The binder covered a largely helical patch on a SnoaL-like domain-containing protein from Bacteroidota, where exposed nonpolar side chains lay among charged and polar ones, with a strand along one edge.

Target sequence: MNNYKALVKEAFSKVLMDPIFDEEMIARYFDVSYRQFVDGKELNYEQFVAHMALVKQRTTRLEFLYNTVIEEGNIVFTNHIVTATKPDGTVASAHLIAEFHIENGKITYCSELSRLLSGPEEDRDLGSAH

Starting binder, a 90-residue minibinder: SNQMADEVAEVLENEGLDELAELVVKTIEEYQGLGDSKLLQKKVIEAFDKYQAENPDAPSPQMMFLILAIVIAIIIKAFKEAARRAASGQ

Computed backbone of the complex, before any changes:
Amino acid sequence: MNNYKALVKEAFSKVLMDPIFDEEMIARYFDVSYRQFVDGKELNYEQFVAHMALVKQRTTRLEFLYNTVIEEGNIVFTNHIVTATKPDGTVASAHLIAEFHIENGKITYCSELSRLLSGPEEDRDLGSAH
Amino acid sequence: SNQMADEVAEVLENEGLDELAELVVKTIEEYQGLGDSKLLQKKVIEAFDKYQAENPDAPSPQMMFLILAIVIAIIIKAFKEAARRAASGQ
Repeated sequence: MNNYKALVKEAFSKVLMDPIFDEEMIARYFDVSYRQFVDGKELNYEQFVAHMALVKQRTTRLEFLYNTVIEEGNIVFTNHIVTATKPDGTVASAHLIAEFHIENGKITYCSELSRLLSGPEEDRDLGSAH
Repeated sequence: SNQMADEVAEVLENEGLDELAELVVKTIEEYQGLGDSKLLQKKVIEAFDKYQAENPDAPSPQMMFLILAIVIAIIIKAFKEAARRAASGQ
């Protein structure tokens, strides 16, 4: 039985919300063919891994609030709010709509749009699924 | 030739960041020979921060962060390739 929504939520928990940068954990949930589109900018797998390392360097905590998560076949859409806490204790939050594709138990694609809810504009990217 | 520096320069020049490309290429040339990927990454991040602080017309902080991730990925790839060649007994 496939539960693609559960896989995406687990990836958020294990890869994004975990403050530890862990390439093996990333590889467990994301296929090496992974492509991500953030507001029209494309990242491949290696660029995504590098981006995650930068995010972990600039945050101490990420929290996710799921508004809606739906799936149709191997496609998952999320409507969620992410809140990032920075090392100096300040907080930024963003609202994201994201589309994920899953193949063979791993995420192969994400396309997302985001809107900053609070905090400076430079913090919008800290909570993205890249 | 310096393949890492050429790839980084191409990325930055394609984004219209020719001045930053020059700064980052000089940084790569200065630090690459020390064989320390993390140090080079740190110095490149510092160059991006300096450029953003000095250039109010730079792309948005979000776009600069994505571009930085692309550049860092090139650096990581180059050091992994160099380590692989060294391990093969070249």

The binder met this surface mainly through its fourth helix. All structures and binding outcomes described here came from computation, and none was measured. Each variant was compared with the parent, the best design up to that point.

The first change was D49N, in the binder's third helix. All told, this variant was predicted to bind the target more weakly. D49 had only grazed target R58, but losing its negative charge may have removed an attraction to the arginine. The variant could not be placed with confidence.

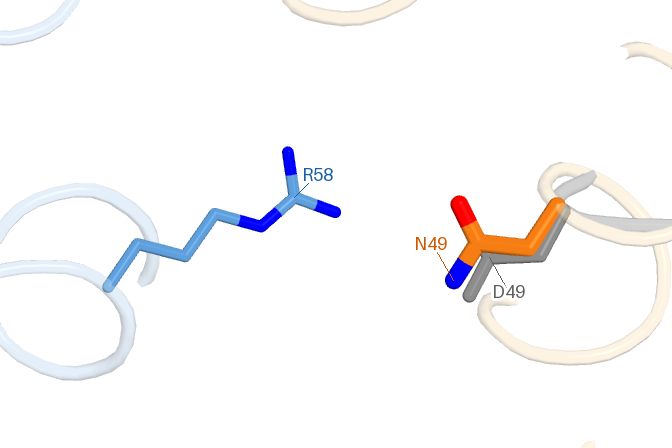
D49N laid onto the parent's pose near target R58, with the old side chain gray, the new one orange and the target blue. Each close-up shows one of several predicted models, with close polar atoms joined by dashes; the description keeps to bonds found in a majority of the models.

It would seem that E15R, in the first helix, left predicted affinity much lower. E15 had formed a salt bridge with target K41. Arginine presumably turned that attraction into repulsion, though no reliable pose emerged to show it.

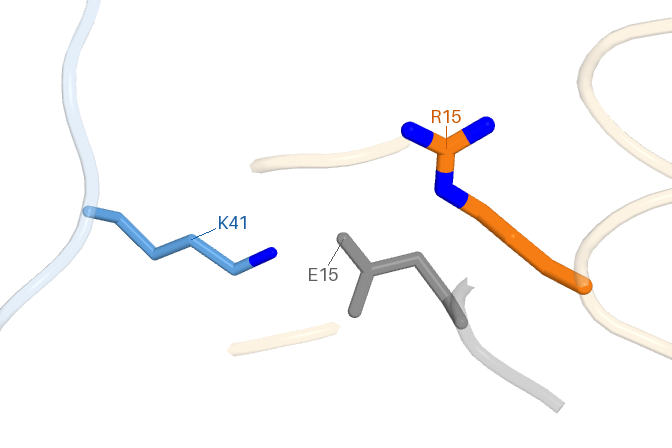
E15R beside target K41.

In this binder, I70N sharply reduced predicted binding. I70, on the fourth helix, had rested against target L43 and Q47. The variant's pose was uncertain, but a polar amide is probably a poor partner for a leucine.

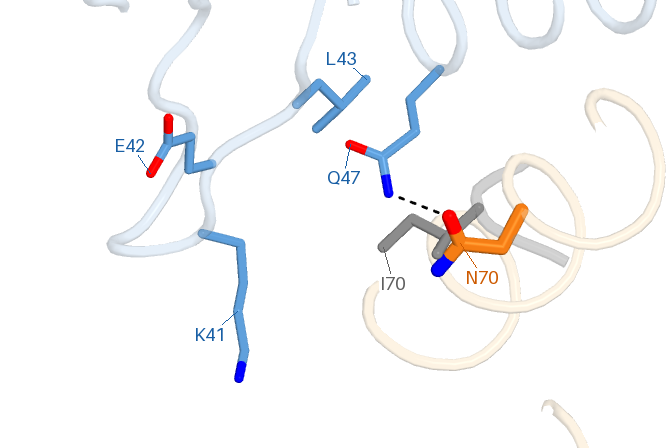
I70N with target K41, E42, L43 and Q47.

The I67A variant, also on the fourth helix, was computed to bind far more weakly and had no dependable pose. I67 had made no lasting contact with the target, so contacts did not explain the loss. It may have supported the binder's own fold.

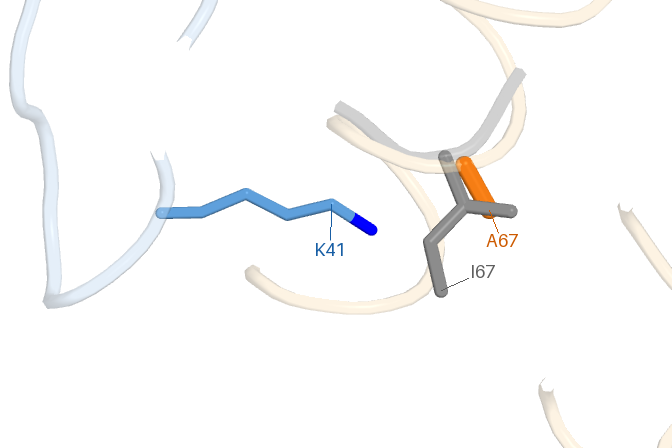
I67A near target K41.

A73R appeared to leave modelled affinity far lower. A73 had sat against target E46 and Q47. Although arginine could in principle pair with the glutamate, no convincing complex formed, suggesting too little room for a long side chain.

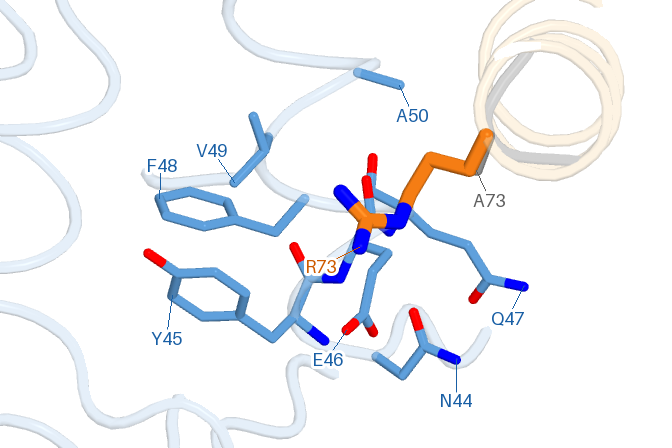
A73R laid onto the parent's pose, facing target E46, Q47 and A50.

M63A reduced predicted binding. M63, early in the fourth helix, had lain against target K41. Alanine probably could not reach the lysine in this parent, although the variant's placement remained unclear.

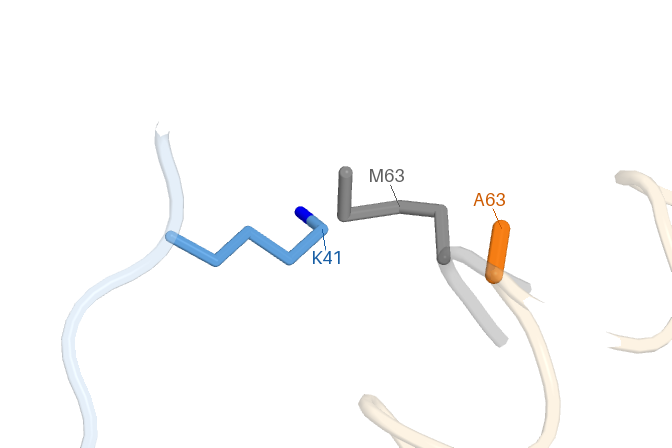
M63A next to target K41.

All told, the I70V variant was expected to bind more weakly, and its pose was unresolved. Valine keeps the greasy, branched character of isoleucine but is one carbon shorter. The loss was milder than with asparagine, suggesting that both nonpolar character and reach mattered against target L43 and Q47.

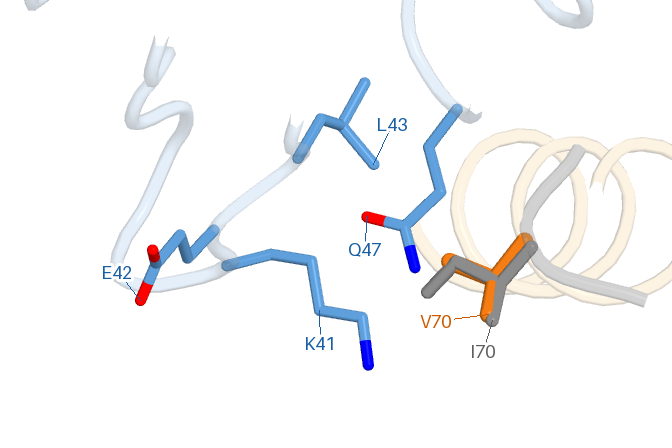
I70V with target K41, E42, L43 and Q47.

It would seem that A69L, midway along the fourth helix, left predicted affinity higher. Alanine had touched only target H51, whereas leucine reached L43, A50 and H51, plausibly filling an underused nonpolar space.

The pose also shifted. The backbone of binder K38 gained a hydrogen bond to target Q57, binder I45 settled against that same glutamine, and binder Q62 met target K41. Meanwhile, binder E15 lost its salt bridge to K41, and binder F65 left target V55 and R58. The benefit may therefore have come partly from the new seating. This variant became the parent.

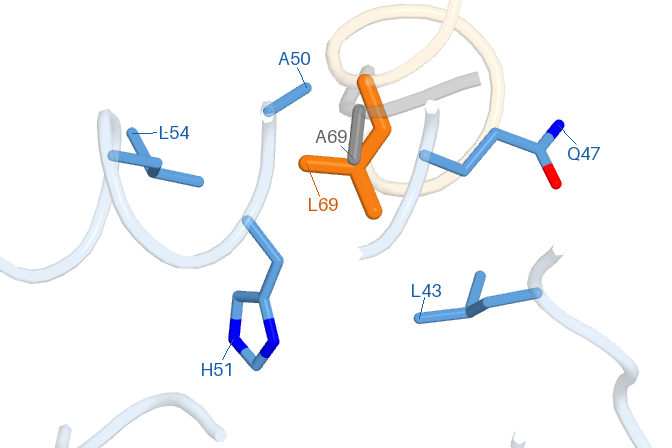
A69L among target L43, Q47, A50, H51 and L54.

In this binder, I76M greatly reduced computed binding. I76, farther along the fourth helix, had lightly brushed target F21, E23, V49, A50 and A53. No trustworthy pose was found, but a compact, branched side chain may have suited this spot better than flexible methionine.

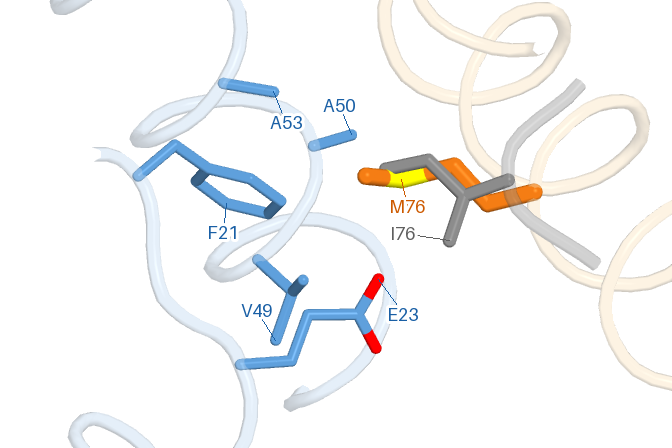
I76M with target F21, E23, V49, A50 and A53.

The I72W variant was predicted to bind much more weakly and lacked a well-defined pose. I72 had nestled against target A50 and L54, where tryptophan's broad rings were probably too bulky.

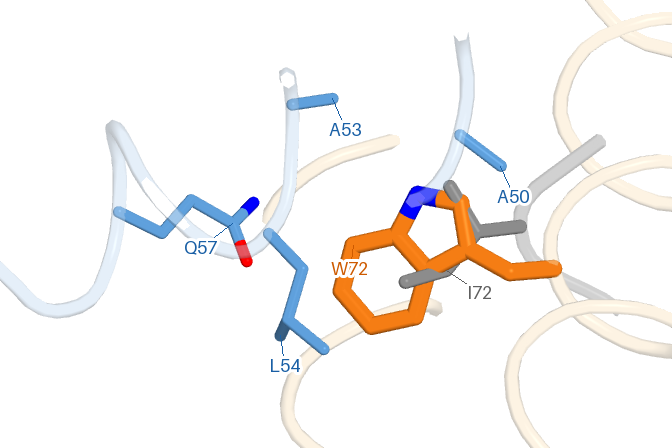
I72W facing target A50, A53, L54 and Q57.

L68A seemed to leave expected affinity much lower. Binder L68 had leaned on target L54, and cutting it back to a methyl group likely removed that hydrophobic pairing. The variant's position on the target was in doubt.

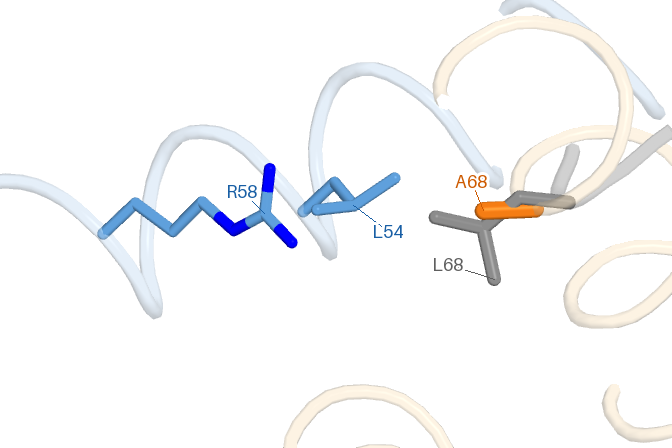
L68A near target L54 and R58.

A73L cut predicted binding steeply, with no settled pose. In this parent, A73 lay against target E46. Nonpolar leucine fared badly here just as charged arginine had, which pointed to size as the shared problem.

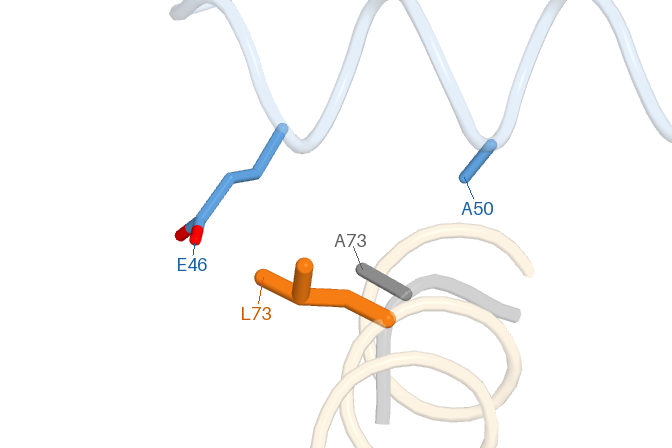
A73L beside target E46 and A50.

All told, the I45V variant was modelled as binding far more weakly. From the third helix, I45 had contacted target L54 and Q57. The shorter valine may have fallen short of them, though no firm pose was available to confirm this.

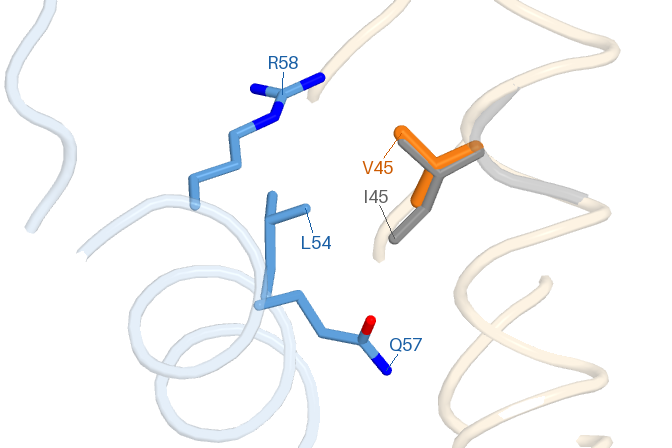
I45V laid onto the parent's pose near target L54, Q57 and R58.

It would seem that K42Y, also in the third helix, left computed affinity far lower. K42 had only skimmed target Q57, and the variant could not be reliably positioned. So faint a contact did not account for so large a loss.

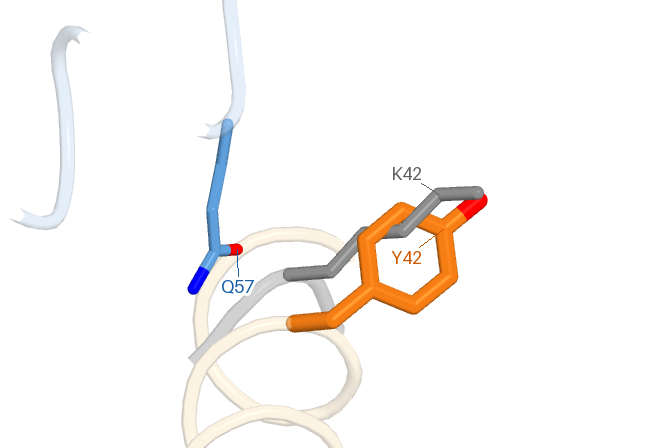
K42Y near target Q57.

In this binder, M63E boosted predicted binding. M63 no longer touched the target consistently, and neither did the glutamate, so direct contacts offered no explanation. Alanine had been tried while this position still met target K41. In the shifted pose, a helix-friendly charged residue may simply have suited the site. The change was carried forward alongside A69L.

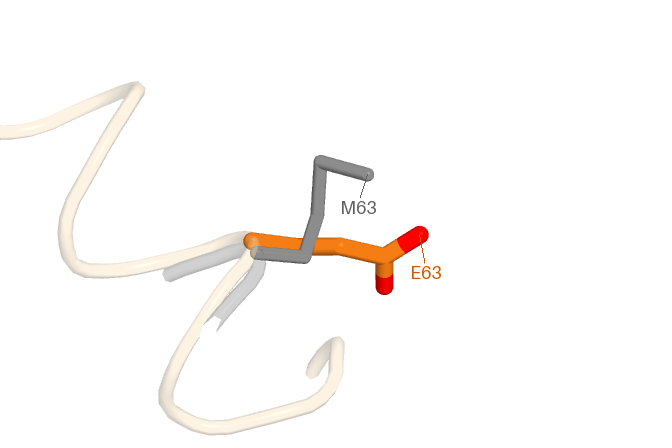
M63E, with no target residue close enough to be drawn.

The F65M variant was predicted to bind the target more strongly. On the fourth helix, F65 had contacted target H51, L54 and D125, while methionine kept only D125. The contacts alone did not explain the gain, but a slimmer, flexible side chain may have fitted more easily near L69. This variant became the parent.

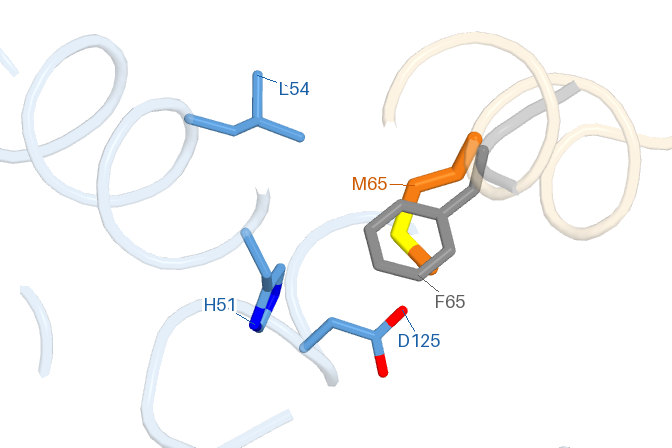
F65M with target H51, L54 and D125.

A73E appeared to leave predicted affinity much lower, and gave no credible pose. It put a negative charge where alanine had touched target E46, so repulsion may have added to the crowding suspected with arginine and leucine.

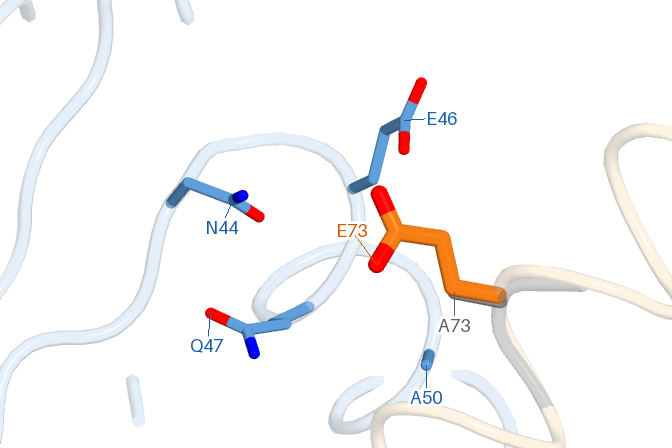
A73E laid onto the parent's pose near target N44, E46, Q47 and A50.

The best design overall combined A69L, M63E and F65M. It was predicted to bind far more strongly than the starting binder, and its interface was modelled with confidence.

Final binder: SNQMADEVAEVLENEGLDELAELVVKTIEEYQGLGDSKLLQKKVIEAFDKYQAENPDAPSPQEMMLILLIVIAIIIKAFKEAARRAASGQ

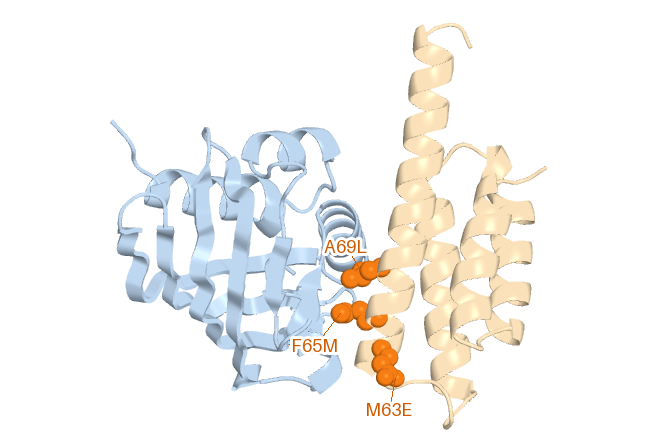
The whole final complex, with the target pale blue, the binder pale orange and the side chains that differ from the start as orange spheres.

Against this target, the predictions favored a core of medium-sized aliphatic side chains. Binder L69 covered target L43, A50, H51 and L54, while binder I45, L68 and I72 also converged on L54, and I76 met target F21. Methionine was preferred to phenylalanine at binder position 65, beside target D125, and binder Q62 and L66 lay against target K41. Polar contacts framed this core: binder D49 and K80 formed salt bridges with target R58 and E23, respectively, and the backbone of binder K38 made a hydrogen bond to target Q57.

The predictions also favored keeping binder position 73 small against target E46, since every larger residue tried there lost heavily, whatever its charge. They argued against shortening I45, I67, L68 or I70, making position 70 polar, putting methionine at 76, or placing large aromatic rings at 42 or 72. Acidic residues were preferred at 15 and 49 in the starting pose, and at 63 after the shift. Overall, they favored a close nonpolar fit around target L43, A50 and L54, with complementary charges at its rim.